Side-chain recognition between a minibinder and a reductase activating enzyme

The target is the anaerobic ribonucleoside-triphosphate reductase activating enzyme from Desulfovibrionaceae, or possibly one domain of it. Every structure and outcome here is computed, and however plausible, none has been measured.

Target sequence: MNSAWSYVRGFERVSLCDWPGCNTSVIFMGGCNMRCPTCHNYTIAWQPEQVPAISRQSILTYLKNRAKWIDGVVVTGGEATLVPQLETVLHDIKALGMRIKLDTNGMRPDVVESLMQQQLVDLFAVDVKGPWELYPRLTGGTHSPEEARTGLSRIFALAQTAPEAFLFRLTQIPVLTPDHIDTARQYLPQGFTLKLQDYVAPRRSHAETDSETRRMSGDVVTRPHSAGHTESAQSQRH

Starting design: NRLIEKMIRILKDKGVNVEGEIRKELKKISLEEQVLYLIRVLRKYLSPEELKEIYREEIRKYFEEELDEIFDQ

In silico complex, binder last:
């Protein structure tokens, strides 16, 4: 991969649900550091090589030609903070006058801090998936309670320095009880609220049951739709 | 187009005068731009919930049907 743009595996031209009050385009980055059982973008997140990259020129041309009408870009997918040199993508978008909302699971706080210092992101939407002790289960075994607490505690500290640049959200997946949600709320710094999102079960295509057999041709292109179906769908991409 | 007609009807039902400047602007721009322009007008008069509903029912489908055209350029 010779550029950060080669990690882009999905593009939605218009969403009205991913950033309230804004007309946005949505960019989906391939790759994730989590294996959440409830991920709605699992092909892009776990198997990005099965989805064609979308060209820098196609996306920037669209955004430039629509700059009067598109207020911003949501960068999501798998976990965008994993993309080497992500800032080059963000810089290209900012150069068009677009605002940027970045979705993240919060496990790369050094990247979040760097992007804040560069003023490349207008809004970080950070997942708080549940109580720390549930993170191994919630992430498909990728993150311990200690890793989750350590990573998100740094994000919470960053948010206190720039409160307008952060929001925290939780998808109400079935394993979470009201007590679990109350516990997650208590993690947030004073002055922040946890935005609860409704759970939408991920669509598991034939790929989850016998997908390899169904895709023996290899010519099916999967293009993710915006989590503008619901806000909860986006929070499960990590 | 049917989506444009529906959006205009909604504005009329909210008491918006769609003659004059709105009509003039619509004639100057492409069909996709007309949709985007009308979304901004609707945002002034619809609640966020009302706008999300028309988006999910109508507007998203319009942009999904046009997705392949962006990659032919």
């Amino acid at each position: 991969m010779n550029s950060a743009w080669s990690y882009v595996r999905g593009f939605e031209r218009v969403s009205l649900c991913d950033w309230p009050g804004c007309n946005t385009s949505v960019i989906f980055m391939g790759g994730c550091n989590m294996r959440c059982p409830t991920c709605h973008n699992y092909t892009i997140a776990w198997q990005p090589e099965q989805v064609p990259a979308i060209s820098r020129q196609s996306i920037l041309t669209y955004l430039k030609n629509r700059a009067k009408w598109i207020d911003g870009v949501v960068v999501t997918g798998g976990e965008a903070t994993l993309v080497p040199q992500l800032e080059t993508v963000l810089h290209d978008i900012k150069a068009l006058g677009m605002r940027i909302k970045l979705d993240t699971n919060g496990m790369r706080p050094d990247v979040v801090e760097s992007l804040m210092q560069q003023q490349l992101v207008d809004l970080f939407a950070v997942d708080v998936k549940g109580p720390w002790e549930l993170y191994p289960r919630l992430t498909g075994g990728t993150h311990s309670p200690e890793e989750a607490r350590t990573g998100l505690s740094r994000i919470f500290a960053l948010a206190q320095t720039a409160p307008e640049a952060f929001l925290f959200r939780l998808t109400q997946i079935p394993v979470l009880t009201p007590d679990h949600i109350d516990t997650a709320r208590q993690y947030l710094p004073q002055g922040f609220t946890l935005k609860l999102q409704d759970y939408v079960a991920p669509r598991r295509s034939h790929a989850e049951t016998d997908s390899e057999t169904r895709r023996m041709s290899g010519d099916v292109v999967t293009r993710p739709h915006s989590a503008g179906h619901t806000e909860s769908a986006q929070s499960q991409r990590h | 187009n049917r989506l444009i007609e529906k959006m205009i009807r909604i504005l009329k039902d909210k008491g918006v005068n769609v003659e004059g400047e709105i009509r003039k602007e619509l004639k100057k721009i492409s069909l996709e731009e007309q949709v985007l322009y009308l979304i901004r007008v609707l945002r002034k008069y619809l609640s966020p919930e009302e706008l999300k509903e028309i988006y999910r029912e109508e507007i998203r489908k319009y942009f999904e049907e046009e997705l392949d055209e962006i990659f032919d350029q």

The 73-residue starting design meets the target mainly through its third and fourth helices. Helix 3 surrounds target W69 with E33, L36, Y37 and R40, while its E32 forms salt bridges with target R13 and R66. Helix 4 follows the target loop from R13 to C17, presenting L51, K52, Y55 and F63. Beyond it, binder F71 touches target I54. All substitutions are in the binder.

1. K52->E reverses the charge of a helix 4 residue resting against target C17. Predicted affinity is higher, and this becomes the best design so far. The glutamate touches the same cysteine, and binder E32 settles against target Y62. No new salt bridge appears to explain the gain.

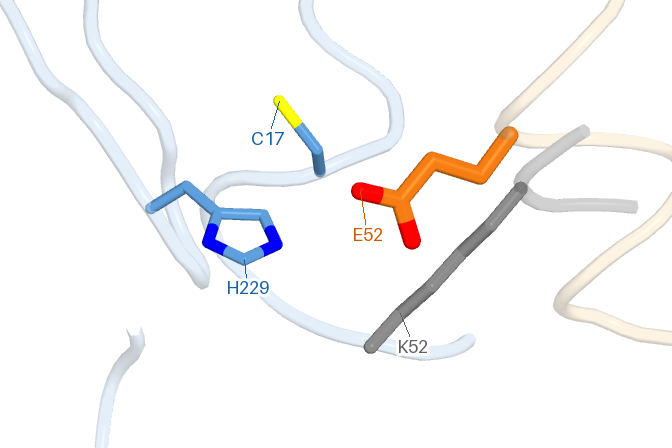
K52->E near target C17 and H229, with the old side chain gray, the new one orange and target residues blue. In every panel, a dashed line is a polar contact in that particular model; some don't hold up in repeat predictions, and the text doesn't count them.

2. E57->L + E64->L + E65->M replaces helix 4 glutamates, of which only E64 has a steady partner, a salt bridge to target R223. The combination is predicted to be harmless but no improvement, and is set aside. M65 lies against target R13, L64 grazes it and L57 has no lasting contact. New contacts may simply offset the lost bridge.

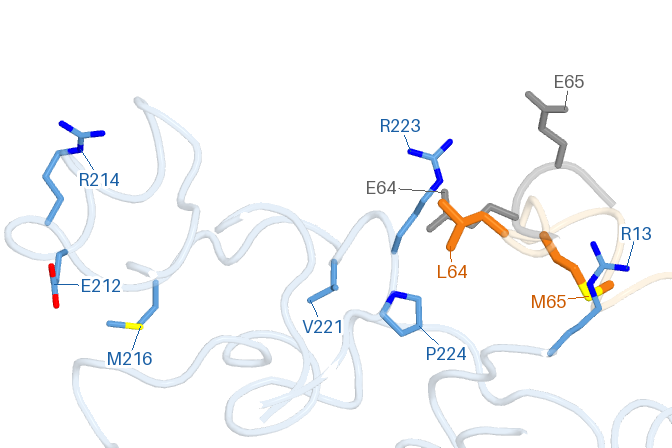
E64->L and E65->M, with target residues including R13 and R223.

3. E32->D + Y55->F alters both helices. E32 pairs with target R13 and R66 and hydrogen-bonds to Y62; Y55 covers target S15 to C17 and hydrogen-bonds to E12 and the V14 backbone. The variant is far less likely to bind, by the model, and is dropped. It has no reliable placement. Shortening the acid or removing the hydroxyl could each break polar anchors.

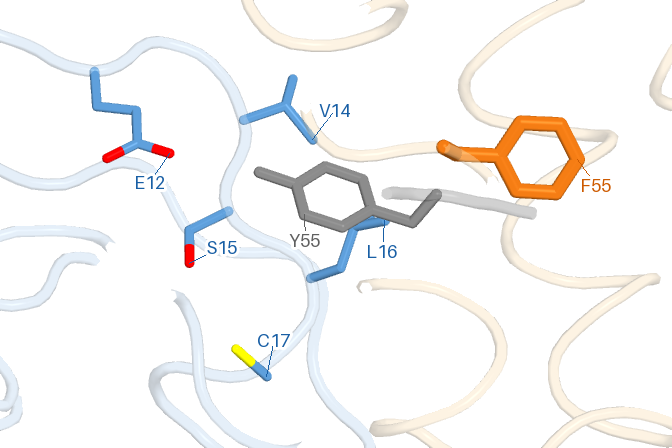
Y55->F beside target E12 and V14 to C17.

4. R43->L + R56->Y replaces one arginine that touches target G21 and hydrogen-bonds to N23, and another that touches target C17. Predicted binding is stronger, and both substitutions are kept. The binder shifts, L43 fits against target G21, C22 and N23, and Y56 stays on C17. Less polar side chains may suit these loop surfaces, though neither can be credited alone.

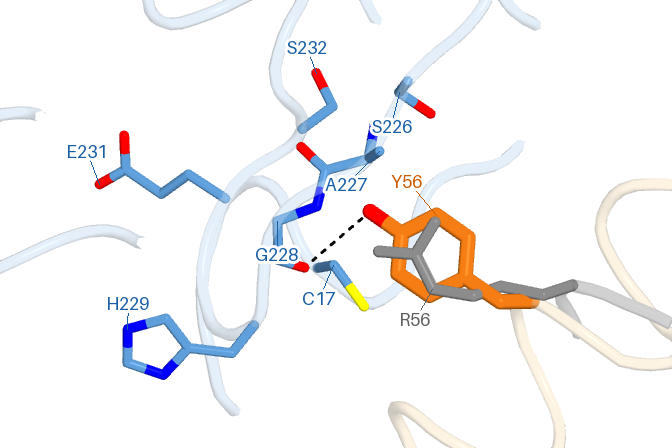
R56->Y near target C17 and H229.

5. L43->Y puts an aromatic ring where leucine meets target G21 to N23. This is a much poorer predicted binder, so leucine stays. The tyrosine reaches target L16 and hydrogen-bonds to the C22 backbone, but the binder moves, losing the I39 contact with target N23 and the Y55 bond to the target V14 backbone. The ring may be accommodated at its neighbors' expense.

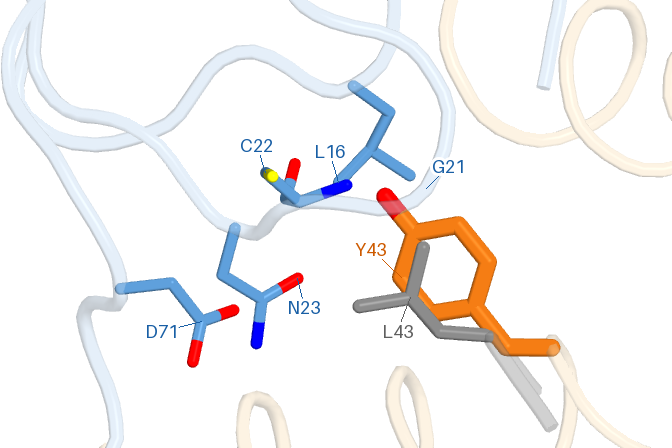
L43->Y among target L16, G21, C22 and N23.

6. L36->F enlarges a helix 3 residue lying against target R66 and W69. The change is predicted to be helpful and is carried forward. In an adjusted pose, phenylalanine keeps those partners and adds target V14, although binder E32 loses its bond to target Y62. The broader ring probably fills the space between valine and tryptophan better.

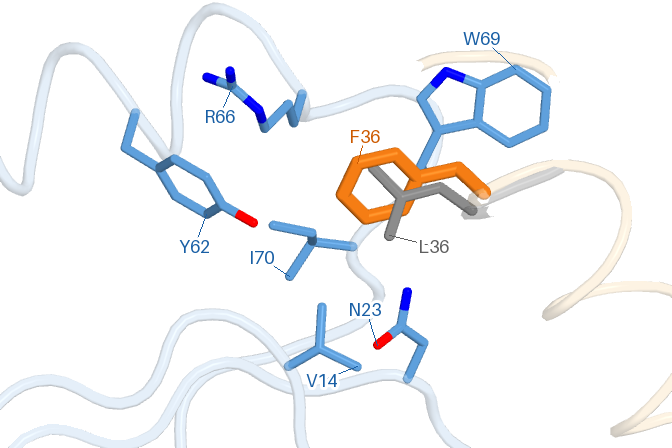
L36->F among target V14, R66, W69 and I70.

7. L43->W again replaces the leucine on target G21 to N23. Predicted affinity is lower, and the variant is discarded. Tryptophan extends to target L16 and P20 and hydrogen-bonds to N23, while binder I39 loses that asparagine. Both aromatics seem to disturb local packing, but size is not the whole explanation, since the larger one does less damage.

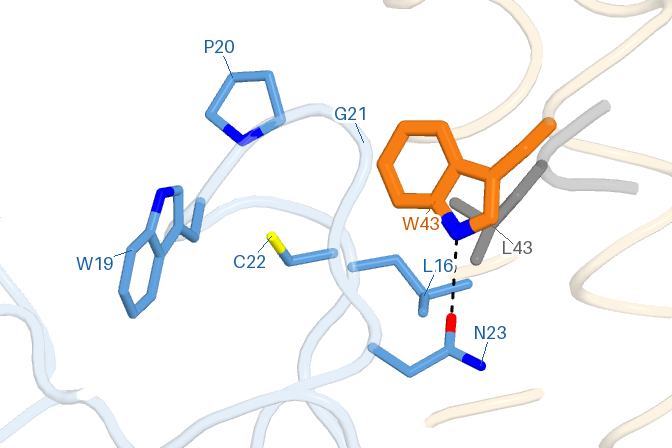
L43->W beside target L16 and W19 to N23.

8. E33->P changes a helix 3 residue that leans on target W69. The model makes binding far less likely, and E33 remains. Proline only brushes the tryptophan. Lacking a backbone NH, it may also distort the helix that presents the other partners of W69.

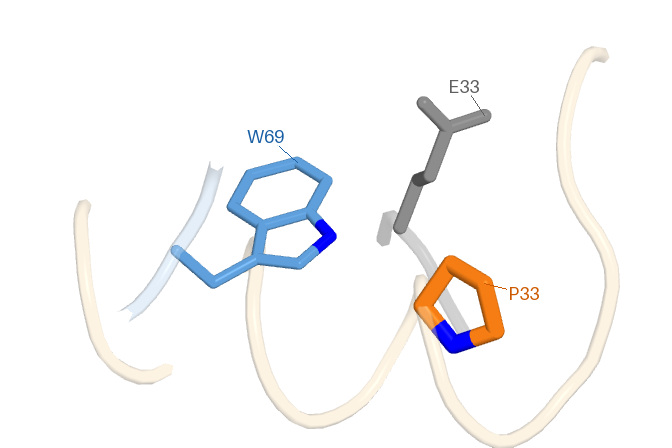
E33->P next to target W69.

9. E33->R + L43->I + D68->F alters the glutamate on target W69, the leucine on target G21 to N23, and a loop residue with no steady partner. Predicted binding is much weaker, and none is retained. As the binder shifts, R33 merely skims target N65 and W69, I43 misses target C22, and F68 finds no partner. Poorer fit along helix 3 is a plausible cause, but the effects cannot be separated.

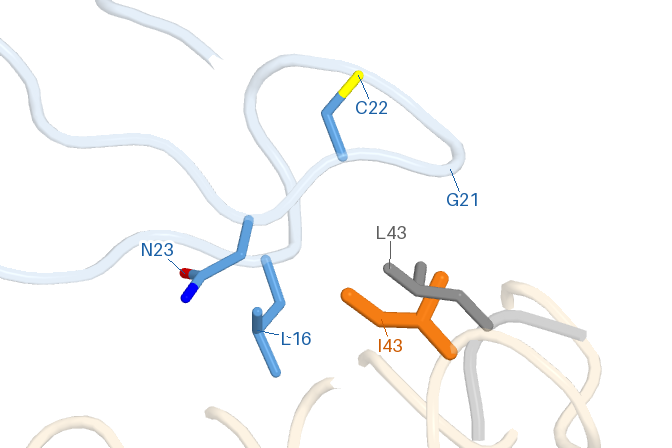
L43->I beside target L16 and G21 to N23.

10. R40->F exchanges another side chain lying against target W69. The substitution is predicted to be very harmful and is not kept. Phenylalanine hardly reaches the tryptophan, and the binder repositions. Arginine's long, flexible chain and positive charge may suit the indole ring better than a rigid phenyl group does here.

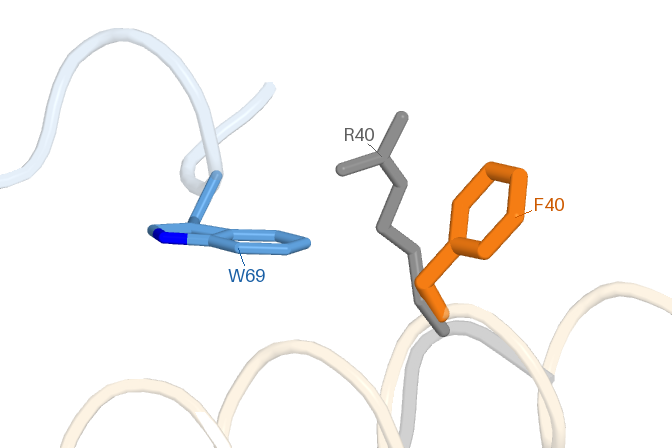
R40->F at target W69, with the old binder overlaid on the new pose.

11. Y37->L replaces a tyrosine in contact with target W69. The result is a poorer predicted binder, so tyrosine stays. Leucine still touches W69, but binder L43 loses target C22. A side chain with neither a ring nor a polar group may be a less suitable partner for the indole.

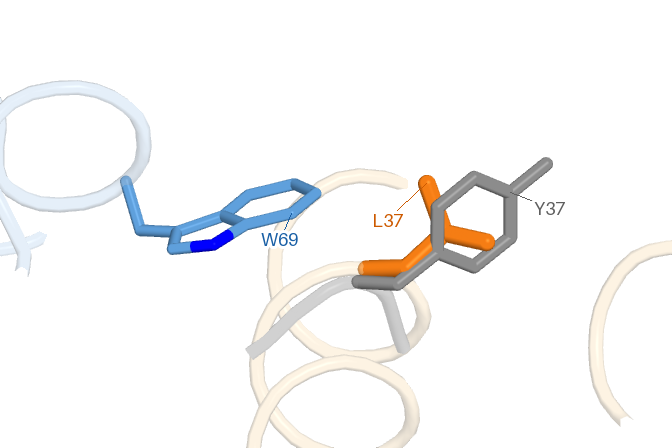
Y37->L next to target W69.

12. E64->I + E66->N removes an acid now close to the like-charged target E12, and another that grazes target R13 and R66. Predicted affinity falls, and the variant is dropped. Neither new residue holds a contact, and in the shifted pose binder Y55 no longer rests against target V14. Any relief of repulsion is apparently outweighed.

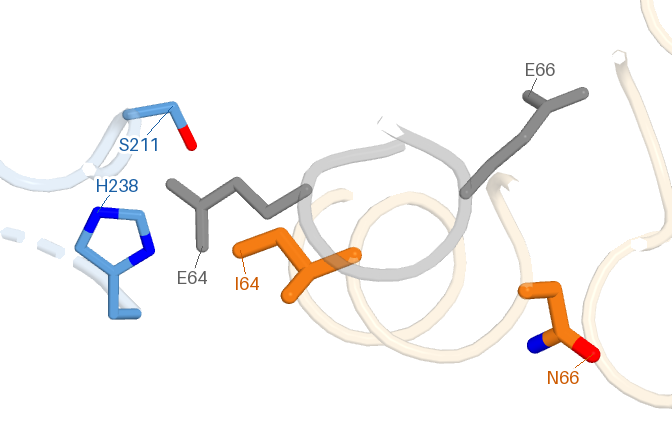
E64->I and E66->N with target S211 and H238, the old binder overlaid on the new pose.

13. E52->K + Y56->R restores the original residues where E52 touches target C17 and Y56 touches target C17 and T230. The reversal is predicted to be harmful and is not adopted. The binder moves, K52 keeps the cysteine and R56 has no steady partner. This agrees with the earlier preference for E52, and losing the ring may add to the cost.

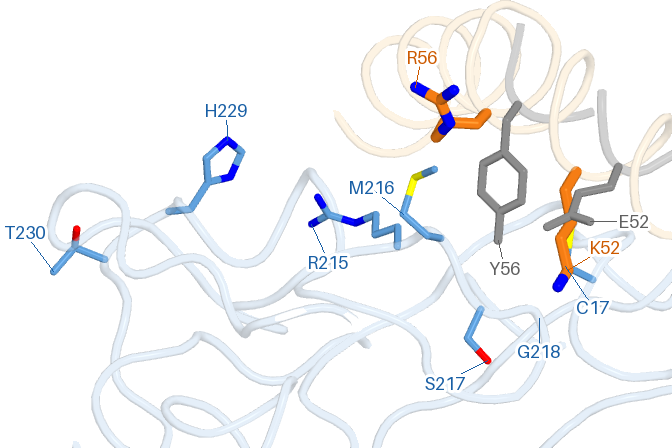
Y56->R and E52->K near target C17, H229 and T230.

14. F36->I + Y56->S removes the ring on target V14, R66 and W69 and the ring on target C17 and T230. By the model, this variant is much less likely to bind, and it is abandoned. No dependable binding arrangement emerges. Both helices presumably lose useful surface, in unknown shares.

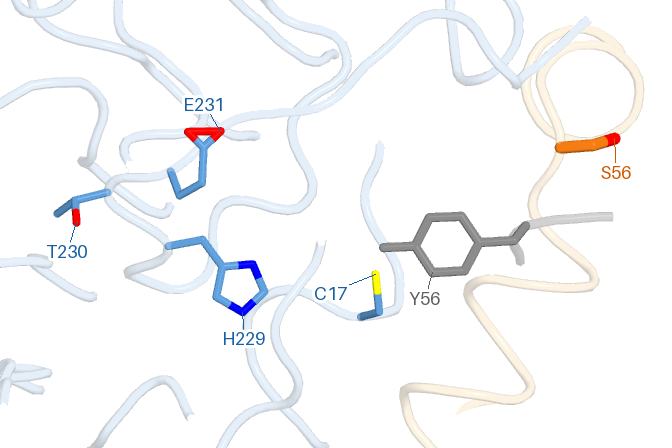
Y56->S near target C17 and H229 to E231.

15. P48->Q + L67->P + I70->N changes a helix 4 proline without a steady partner and loop residues that touch target R13, I70 only lightly. Predicted binding strengthens, making this the best design so far. With the binder slid into a new position, Q48 lies against target P20 and hydrogen-bonds to the L16 and G21 backbone. P67 and N70 make only glancing contacts. The glutamine amide is the likeliest contributor, although it is not tested alone.

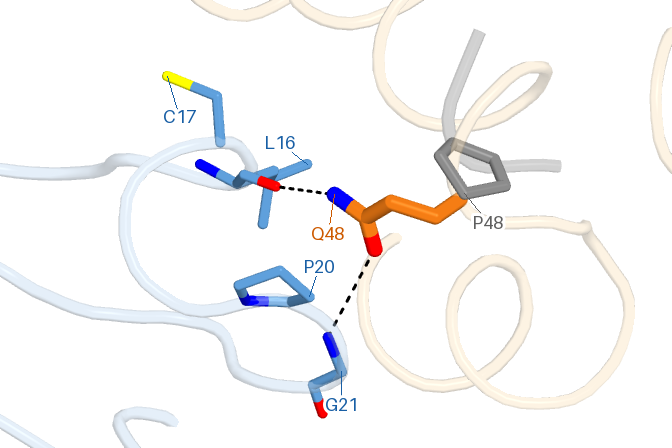
P48->Q beside target L16, C17, P20 and G21.

16. I29->L + L51->I + E66->N alters a loop residue currently without steady contact, the leucine on target L16, and a glutamate whose backbone hydrogen-bonds to target R13. This is a better predicted binder, and all are kept. L29 reaches target W69, while I51 and N66 preserve the existing contacts. Extra cover for the tryptophan may explain the gain. E66->N also belongs to a poorer variant, so its own effect is unresolved.

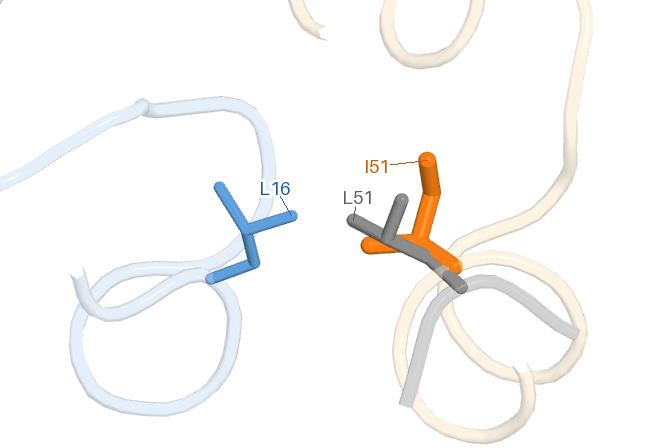
L51->I against target L16.

17. Q48->I + E52->L + Y55->W reworks helix 4, where Q48 and Y55 hydrogen-bond to the target loop's backbone and E52 touches target C17. Predicted affinity is far lower, and the changes are discarded. The model cannot place the binder with confidence. Isoleucine lacks the amide and tryptophan the hydroxyl, so lost polar anchoring or crowding could be responsible.

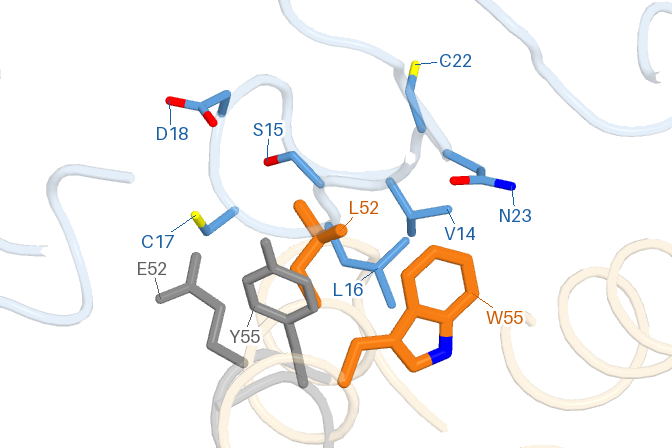
Y55->W and E52->L near target V14 to D18, with the variant overlaid on the earlier design's pose.

18. Y37->Q + R60->K replaces the tyrosine on target W69 and an arginine that just reaches target E12. Predicted binding is essentially unchanged, and the best design so far stands. Q37 hydrogen-bonds to W69, while K60 forms a salt bridge with E12 and touches target T230. These polar contacts may compensate for the missing ring.

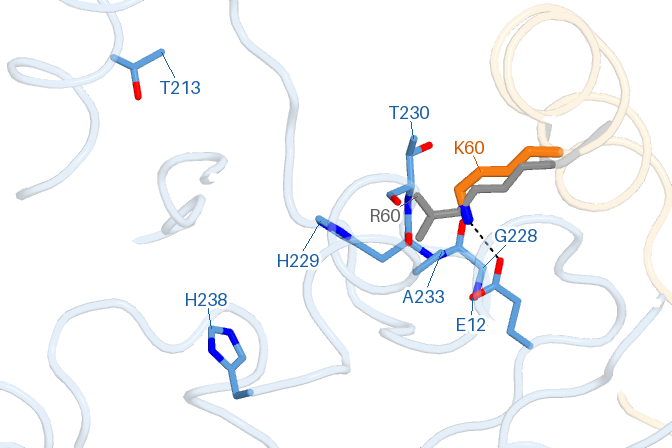
R60->K near target E12 and T230.

The best design overall is variant 16, a far better predicted binder than the start, with a confidently modelled interface. It carries I29->L + L36->F + R43->L + P48->Q + L51->I + K52->E + R56->Y + E66->N + L67->P + I70->N.

Final design: NRLIEKMIRILKDKGVNVEGEIRKELKKLSLEEQVFYLIRVLLKYLSQEEIEEIYYEEIRKYFEENPDENFDQ

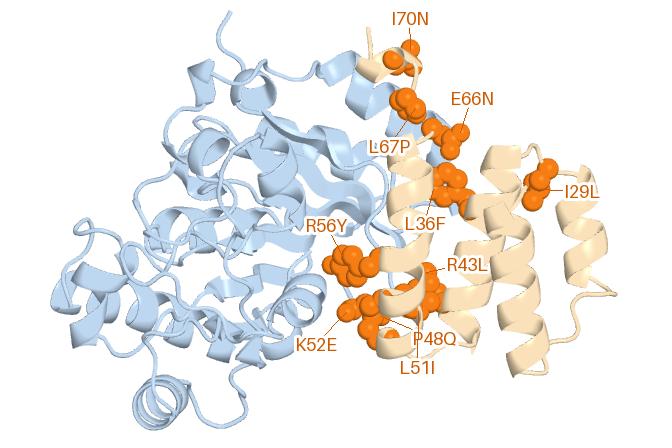
The final complex, with the target pale blue, the binder pale orange and side chains that differ from the start as orange spheres.

The predictions favor a binder that encloses target W69 while following the loops from R13 to N23. Around the tryptophan, they favor phenylalanine at binder position 36, glutamate at 33, arginine at 40 and tyrosine at 37, where glutamine may also serve. Leucine at 29 adds cover, and E32 pairs with target R66.

Along the loops, the preferred binder has leucine at 43, aliphatic residues at 39 and 51 against target L16, and E52 and Y56 beside target C17. Q48 and Y55 supply polar groups that bond to the target backbone, though their importance is inferred from combined substitutions. F63 and F71 extend the nonpolar contact toward target V14 and I54, but are untested.

The predictions disfavor tyrosine or tryptophan at 43, proline at 33, phenylalanine at 40, leucine at 37, and combinations that remove the polar anchors at 48 and 55 or the rings at 36 and 56. Added hydrophobic bulk appears useful only where it fits without displacing neighboring contacts.